# Mutations in a minibinder against a Pseudomonas antitoxin domain

Target sequence: MPTSTQSNHSPPTADPLELLVGRERIGNPLQIFELIESGIPITNAARVLSELDFMGNQLVLAKIIGMSPRALLRRAQRTDSALSPTLSSRLFTFVQVLMQAEAVFGSRQLAAKWITKPALGLERYPPIDLLTNPQGAEIVADFLARMEHGVYH

Starting binder sequence: HESERERERRVEREEDLAAEAMELLIEPGDLTPAERRLKEELIAFFANGSEGWTPELERRAREAIRELERRR

Predicted starting complex, target first:
Amino acid sequence: MPTSTQSNHSPPTADPLELLVGRERIGNPLQIFELIESGIPITNAARVLSELDFMGNQLVLAKIIGMSPRALLRRAQRTDSALSPTLSSRLFTFVQVLMQAEAVFGSRQLAAKWITKPALGLERYPPIDLLTNPQGAEIVADFLARMEHGVYH
Amino acid sequence: HESERERERRVEREEDLAAEAMELLIEPGDLTPAERRLKEELIAFFANGSEGWTPELERRAREAIRELERRR
């Protein structure tokens, strides 16, 4: 009696963090650190941003990556096509926070709207504007954690 | 009169220069007030579909690249 359902070929929802850093690095924080220090490949960045439906959002790309969608794709075709360590860290933080927000709001679409719009609980800062440095990222992550506790407790 | 292909190449050069400057302006560190204003203008340039490029903006972007690279 086979449940040889082609095995688990439920369509893999591509995990955005796996797309960004590679499946082999998930669960290996020192390997992720090393990748960020050497630079995340721009092709990975473009794939993640497309999967998350941000490739066409020129404001998000300008704020996180500092370039247009066209410029990002042109650089992906060059031999030195990796983000700097700073841009790699910024993108990684953005994706982590977006995934945390998705877990809190229950949908990627709602998380994407929330992260780009003024948030009353953050003094009307759009959350994306706080992700410019580690302290701001901590503020946003703590806010999401408090929302999660209020929702489930 | 600028052809469509010539306009596309010009915009690509403007975008590439803007991105080079932004890569340096995004770095954590002390930016002068002029550099912070330039960063905001480049963000607006990209957010407006790569519109609003002027010779003055280009000069400021090139100067910022030179100065930021000279600092390390």
């Amino acid at each position: 009696m086979p449940t040889s359902t082609q095995s688990n070929h439920s369509p893999p929802t591509a995990d955005p963090l796996e797309l960004l850093v590679g499946r082999e690095r998930i669960g290996n924080p020192l390997q992720i650190f090393e990748l960020i220090e050497s630079g995340i490949p721009i092709t990975n960045a473009a794939r993640v941003l497309s999967e998350l439906d941000f490739m066409g959002n020129q404001l998000v790309l300008a704020k996180i990556i500092g370039m247009s969608p066209r410029a990002l794709l042109r650089r992906a075709q060059r031999t030195d096509s990796a983000l700097s360590p700073t841009l790699s860290s910024r993108l990684f933080t953005f994706v982590q926070v977006l995934m945390q927000a998705e877990a809190v709001f229950g949908s990627r679409q709602l998380a994407a709207k929330w992260i780009t719009k003024p948030a009353l609980g953050l003094e009307r800062y759009p959350p994306i504007d706080l992700l410019t440095n580690p302290q701001g990222a901590e503020i946003v992550a703590d806010f999401l954690a408090r929302m999660e506790h209020g929702v489930y407790h | 009169h600028e052809s469509e292909r010539e306009r596309e190449r010009r915009v690509e050069r403007e975008e590439d220069l803007a991105a080079e400057a932004m890569e340096l302006l995004i770095e954590p560190g002390d930016l002068t007030p002029a550099e912070r204003r330039l960063k905001e203008e480049l963000i607006a340039f990209f957010a407006n579909g790569s519109e609003g490029w002027t010779p003055e903006l280009e000069r400021r972007a090139r100067e910022a690249i030179r100065e930021l690279e000279r600092r390390r």

The target was an antitoxin Xre/MbcA/ParS toxin-binding domain-containing protein from Pseudomonas, and the binder was a helical protein of 72 residues. The target site combined nonpolar residues (L59, A62, I64, I65, M67, A71, L87), basic residues (K63, R70, R74, R75, R90), and Q58, G66, S68, S84 and T86. Most lay in helices, with G66, M67, S68 and S84 in loops. All structures and binding effects are model predictions, and experiments might show otherwise.

## Design 1: V11→G

Binder V11 lay in the first helix, with unknown contacts because the starting design could not be placed reliably on the target. Variant V11→G had greatly increased predicted affinity relative to the start and became the running best.

G11 made no consistent contact with the target. Removing the branched side chain may have let the helix approach the region around target R70, although the contacts did not establish this.

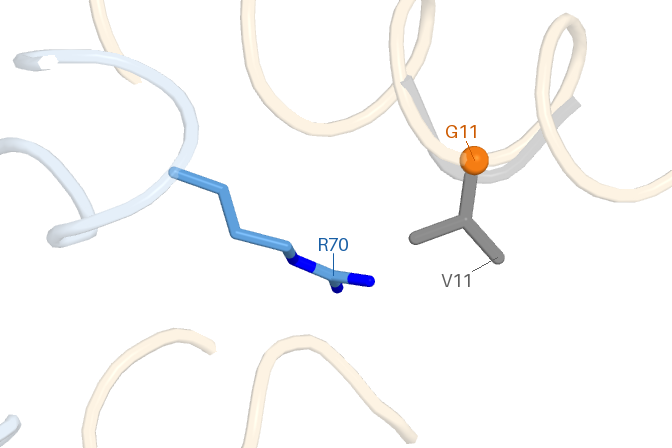
V11→G near target R70, with the old side chain in gray, the new one in orange and target residues in blue. These views use one predicted model apiece and draw its polar contacts as dashes; the text follows the consensus of the predictions, so the two can differ.

## Design 2: E20→R

Binder E20, in the first helix, only grazed target R75. For the binder carrying E20→R, predicted association was disfavored relative to the running best, which was retained.

R20 found no stable partner, and binder E15 lost a hydrogen bond to target S68. Reversing the charge may have made this helix less compatible with the nearby target arginines.

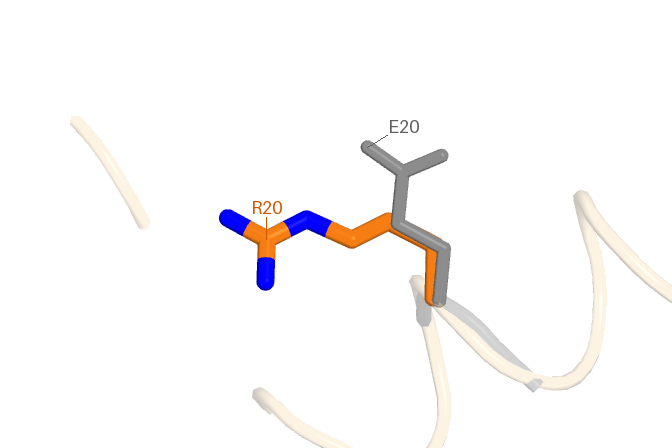
E20→R, with no target residue close enough to be drawn.

## Design 3: M22→L/E23→K

In the binder's first helix, M22 rested against target G66, and E23 against target L87. M22→L/E23→K was predicted to bind far more loosely than the running best and was dropped.

The variant had no reliable binding orientation. Branched leucine may have fitted poorly against G66, or lysine may have been repelled by target R75, but the two effects could not be separated.

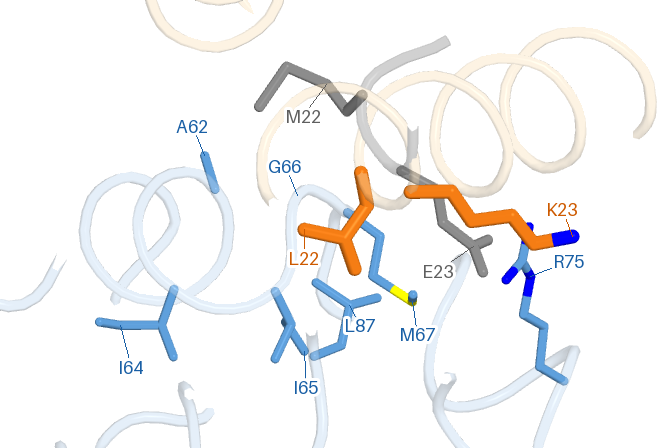
M22→L/E23→K overlaid on the earlier pose, with target residues including G66, R75 and L87.

## Design 4: F46→I/E63→D

Binder F46, in the second helix, covered target A62, G66, M67 and S68, while binder E63, in the third, had no persistent target contact. Under F46→I/E63→D, predicted binding was much better, and both mutations joined V11→G in the running best.

I46 kept A62, M67 and S68 but left G66, and D63 made no lasting contact. Binder E15 lost its hydrogen bond to target S68, and binder I43 its contact with target K63. A smaller side chain at 46 may have seated the helix better, but neither mutation was tested alone.

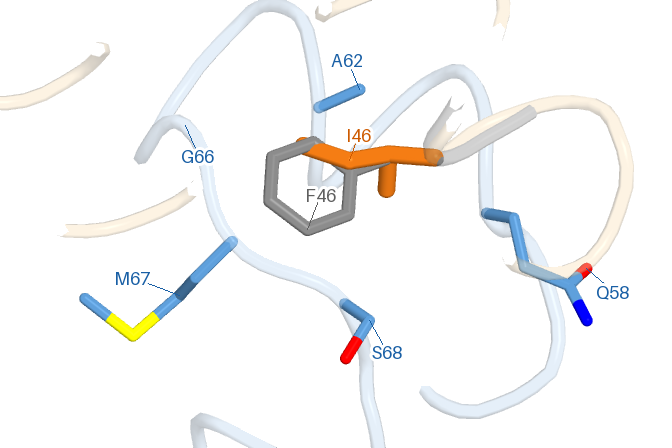
F46→I beside target Q58, A62, G66, M67 and S68.

## Design 5: D16→E

Binder D16, in the first helix, formed a salt bridge with target R74. Variant D16→E showed decreased computed affinity relative to the running best and was not kept.

E16 paired with both target R74 and R75, while binder E23 lost its salt bridge to R75. The longer side chain may have competed with its neighbor for that arginine.

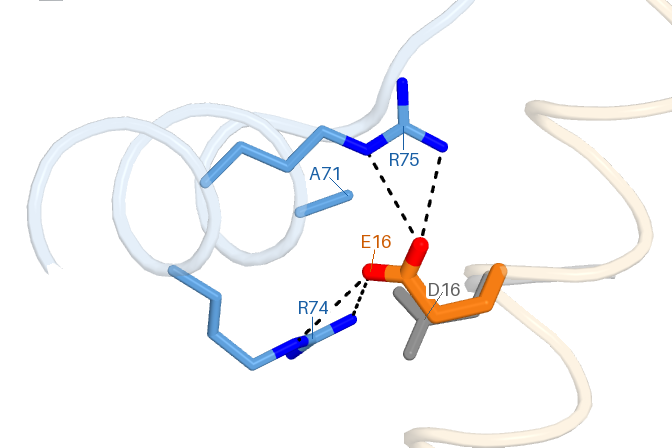
D16→E beside target A71, R74 and R75.

## Design 6: E12→G/E23→P

In the binder's first helix, E12 lay against target R74 and shared a backbone hydrogen bond with it, while E23 paired with target R75 and touched L87. For the binder carrying E12→G/E23→P, modelled association was strongly disfavored, leaving the running best unchanged.

No dependable pose emerged. Both mutations removed an acidic side chain and introduced a residue that tends to destabilize helices, so either could have been responsible.

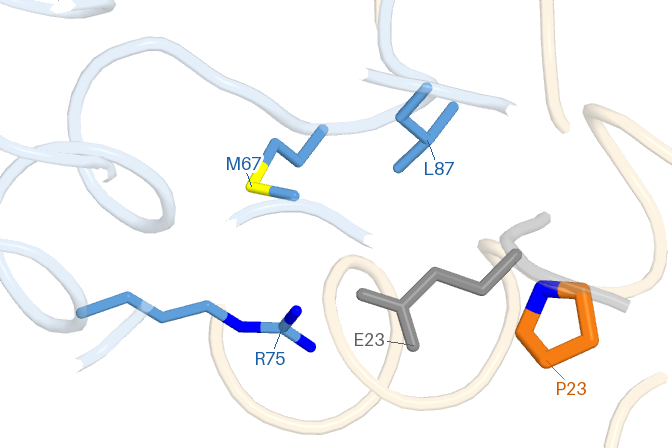
E23→P overlaid on the earlier pose, with target M67, R75 and L87.

## Design 7: E8→D

Binder E8, early in the first helix, had no regular partner on the target. E8→D was predicted to be about indistinguishable from the running best and was not adopted.

D8 formed a salt bridge with target R70. Binder E12 also gained one with target R74, and binder E15 met target S68. Exposed ion pairs may add little because their charges are already well solvated.

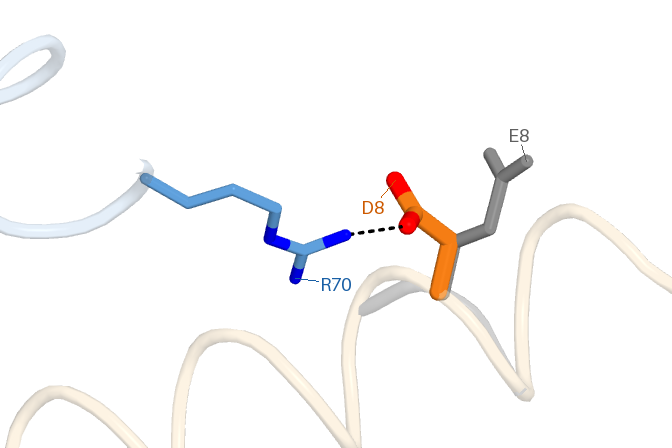
E8→D beside target R70.

## Design 8: E15→M

Binder E15, in the first helix, lay along target R70 and formed salt bridges with R70 and R74. Under E15→M, predicted binding was much worse, and the running best stood.

The complex was no longer well defined. Methionine offered similar length without charge, suggesting that the arginines needed an acidic partner here.

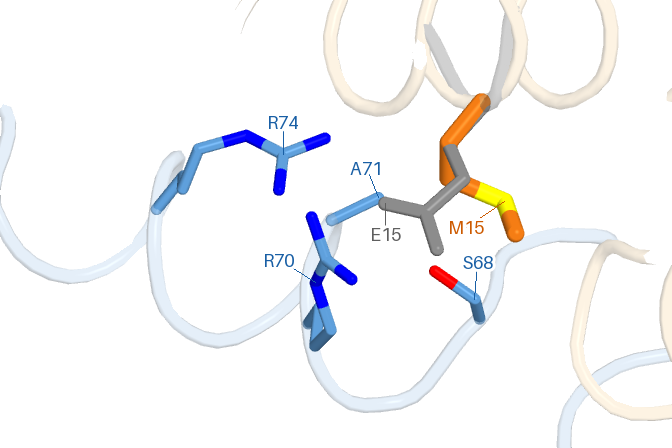
E15→M overlaid on the earlier pose, with target S68, R70, A71 and R74.

## Design 9: A47→N

Binder A47, in the second helix, sat against target L59. Variant A47→N had sharply decreased predicted affinity relative to the running best and was discarded.

Its position on the target was uncertain. A larger, polar side chain probably suited this close approach to a leucine poorly.

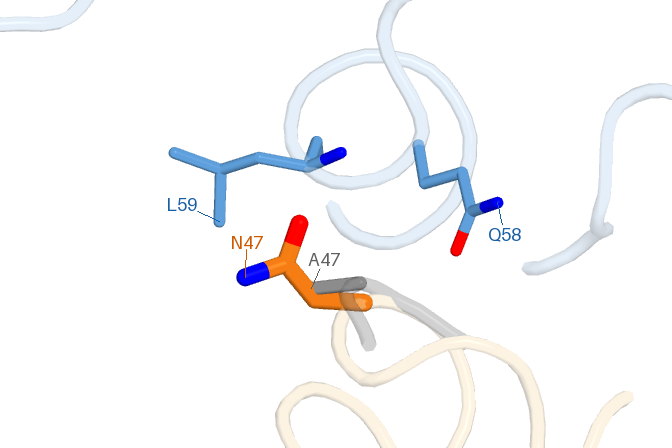
A47→N beside target Q58 and L59.

## Design 10: I43→V/I46→L

In the binder's second helix, I43 contacted target A62, and I46 contacted target A62, M67 and S68. For the binder carrying I43→V/I46→L, computed association was disfavored relative to the running best, so both isoleucines stayed.

V43 only brushed target L59, A62 and K63, while L46 kept the earlier partners and added G66. Either the shorter side chain at 43 or the altered branching at 46 may have loosened the fit.

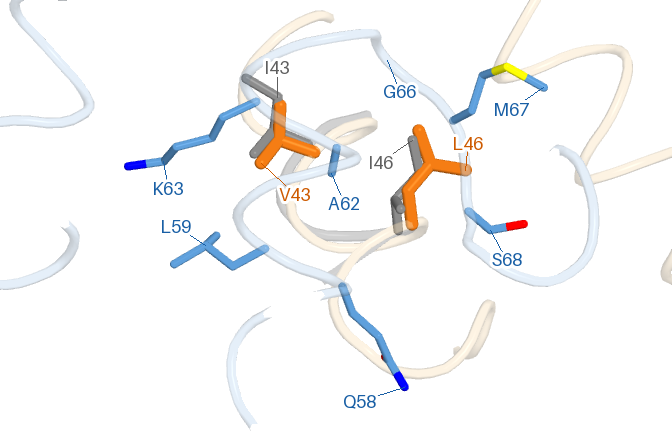
I43→V/I46→L with target residues including L59, A62, K63, G66, M67 and S68.

## Design 11: E15→H

Binder E15 supplied the carboxylate that bridged target R70 and R74. E15→H was predicted to bind far more loosely than the running best and was set aside.

The variant could not be positioned with confidence. Histidine can form hydrogen bonds but is mostly neutral, so this result and E15→M together pointed to a need for negative charge.

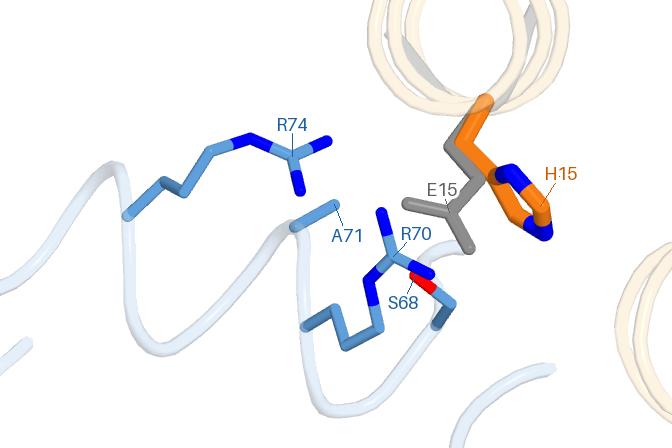
E15→H overlaid on the earlier pose, with target S68, R70, A71 and R74.

## Design 12: A47→V

The methyl group of binder A47 met target L59. Under A47→V, modelled binding was much worse, and alanine was retained.

V47 still touched L59, and binder I26 gained target I65. However, binder E15 no longer lay along target R70, binder E23 lost its salt bridge to target R75, and binder I46 lost target M67. Since polar asparagine and nonpolar valine both fared badly, extra bulk was the likely common problem.

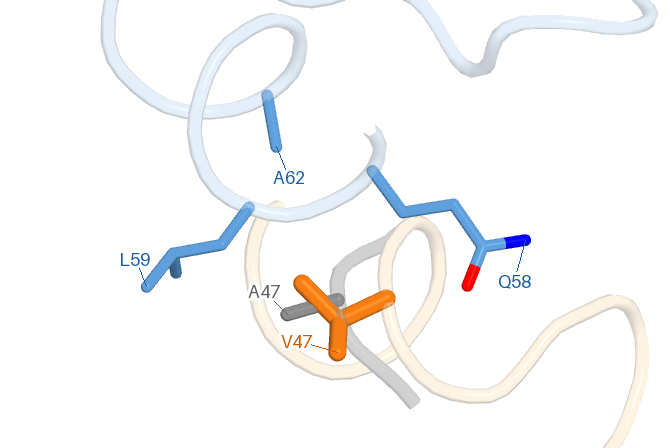
A47→V beside target Q58, L59 and A62.

## Design 13: A19→S/E27→F

Binder A19, in the first helix, rested on target M67, and binder E27, in the following loop, touched and hydrogen-bonded to target T86. Variant A19→S/E27→F showed greatly decreased predicted affinity relative to the running best and was not carried forward.

S19 hydrogen-bonded to the backbone of target G66 instead of resting on M67, and F27 touched T86 without a hydrogen bond. Binder I26 gained target I65, while binder E23 lost its salt bridge to target R75. Either the lost nonpolar contact at 19 or the lost polar one at 27 could have been costly.

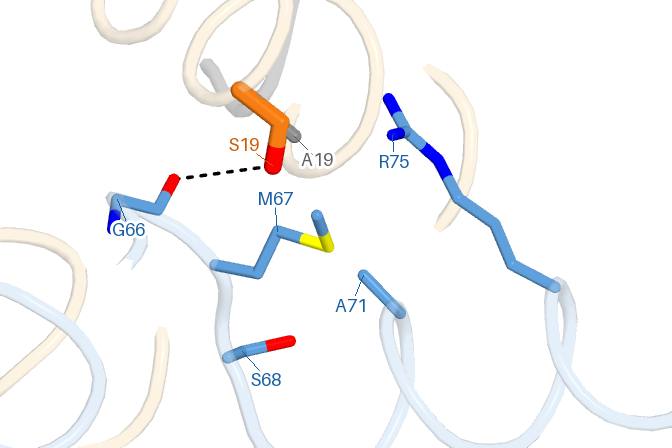
A19→S with target G66, M67, S68, A71 and R75.

## Design 14: E20→A

Binder E20 had only marginal contact with target R75. For the binder carrying E20→A, predicted association was strongly disfavored, and the running best remained.

No trustworthy pose was obtained. Glutamate may have contributed longer-range attraction, but charge alone would not explain why alanine fared worse than arginine had. The contacts left this unresolved.

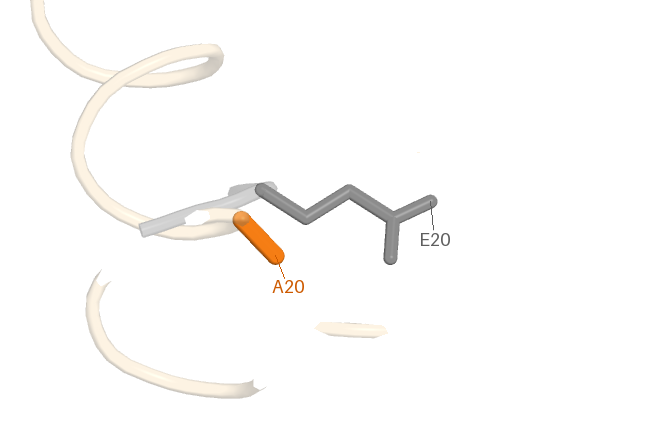
E20→A overlaid on the earlier pose, with no target residue close enough to be drawn.

## Design 15: I46→V

Binder I46 lay against target A62, M67 and S68. I46→V was expected to bind far more loosely than the running best and was dropped.

V46 touched the same residues, so the partners alone did not explain the change. Valine is one carbon smaller and may have filled the space between them less completely.

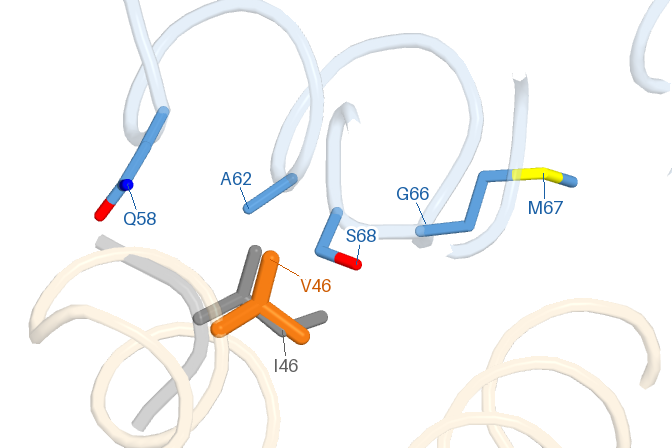
I46→V beside target Q58, A62, G66, M67 and S68.

## Design 16: A19→Y

The small side chain of binder A19 faced target M67. Under A19→Y, computed binding was much worse, and the running best was kept.

The variant lacked a well-defined placement. Tyrosine was probably too large for a position so close to the target loop.

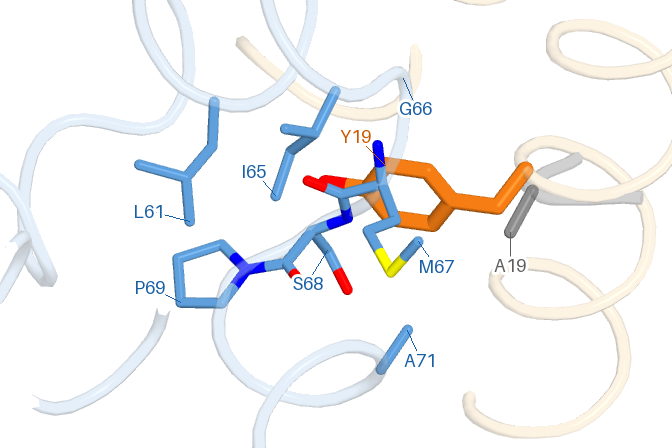
A19→Y overlaid on the earlier pose, with target residues including I65, G66, M67, S68 and A71.

## Design 17: E23→D

Binder E23 formed a salt bridge with target R75 and leaned against L87. Variant E23→D had decreased predicted affinity relative to the running best and was not adopted.

D23 hydrogen-bonded to target S84 but lost both earlier contacts. Because the charge was unchanged, the shorter reach was the likely cause.

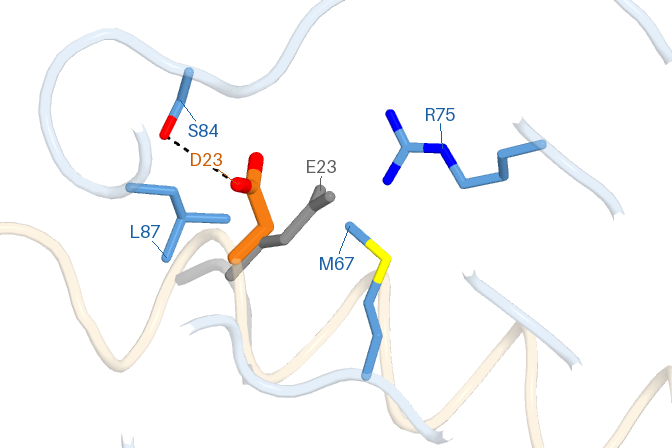
E23→D with target M67, R75, S84 and L87.

## Design 18: I26→L

Binder I26, at the end of the first helix, contacted target L87 and R90. For the binder carrying I26→L, predicted association was favored, and this design became the running best.

L26 kept both partners and also reached target I65. Leucine branches farther from the backbone, which may have let it cover this largely nonpolar patch better.

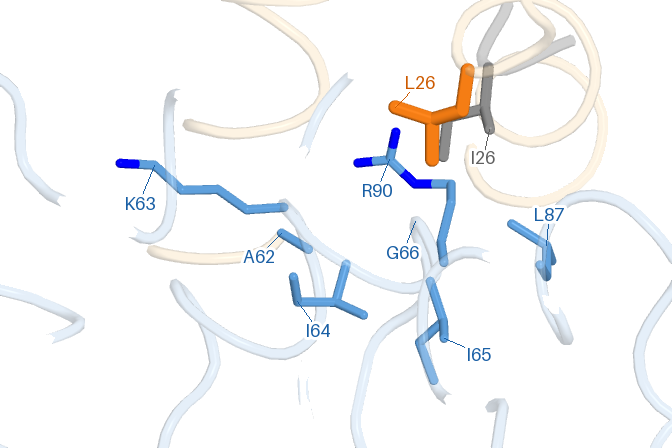
I26→L with target residues including I65, L87 and R90.

## The overall best design

The best design carried V11→G/I26→L/F46→I/E63→D. It had a confidently modelled interface and was predicted to bind far better than the start.

Final binder sequence: HESERERERRGEREEDLAAEAMELLLEPGDLTPAERRLKEELIAFIANGSEGWTPELERRARDAIRELERRR

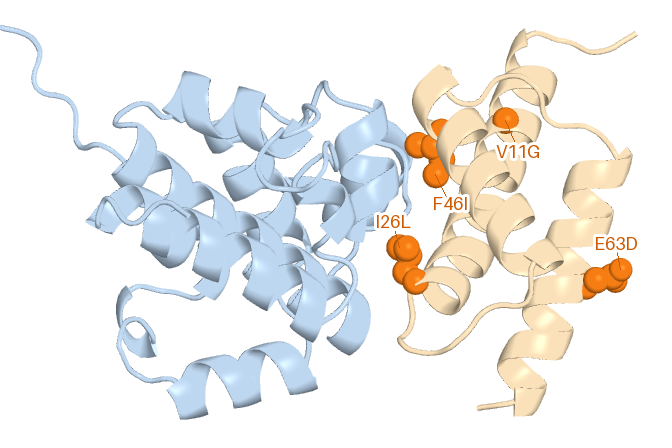
The whole final complex, with the target in pale blue, the binder in pale orange and side chains that differ from the start as orange spheres.

## What the predictions favor for this target

The predictions favored an acidic first helix facing the target's arginines. Binder E15 bridged target R70 and R74, and D16 paired with R74, which E12 also touched. Glutamate was preferred at binder position 20 despite little direct contact, and at 23, where it finally hydrogen-bonded to target S84 and lay against L87. Binder E27 touched target T86.

The nonpolar surface favored closely sized side chains: alanine at binder positions 19 and 47, against target M67 and L59; isoleucine at 46, against A62, M67 and S68; and leucine at 26, against I65, L87 and R90. Binder M22 on target G66 and binder I43 on target A62 and K63 also contributed contacts, although neither was varied alone. Binder G49 added a backbone hydrogen bond to target Q58, and glycine was preferred to valine at binder position 11.

The predictions argued against removing the charge at binder positions 15 or 20, enlarging 19 or 47, shortening 23 or 46, and lengthening 16. Extra salt bridges alone did not improve predicted binding.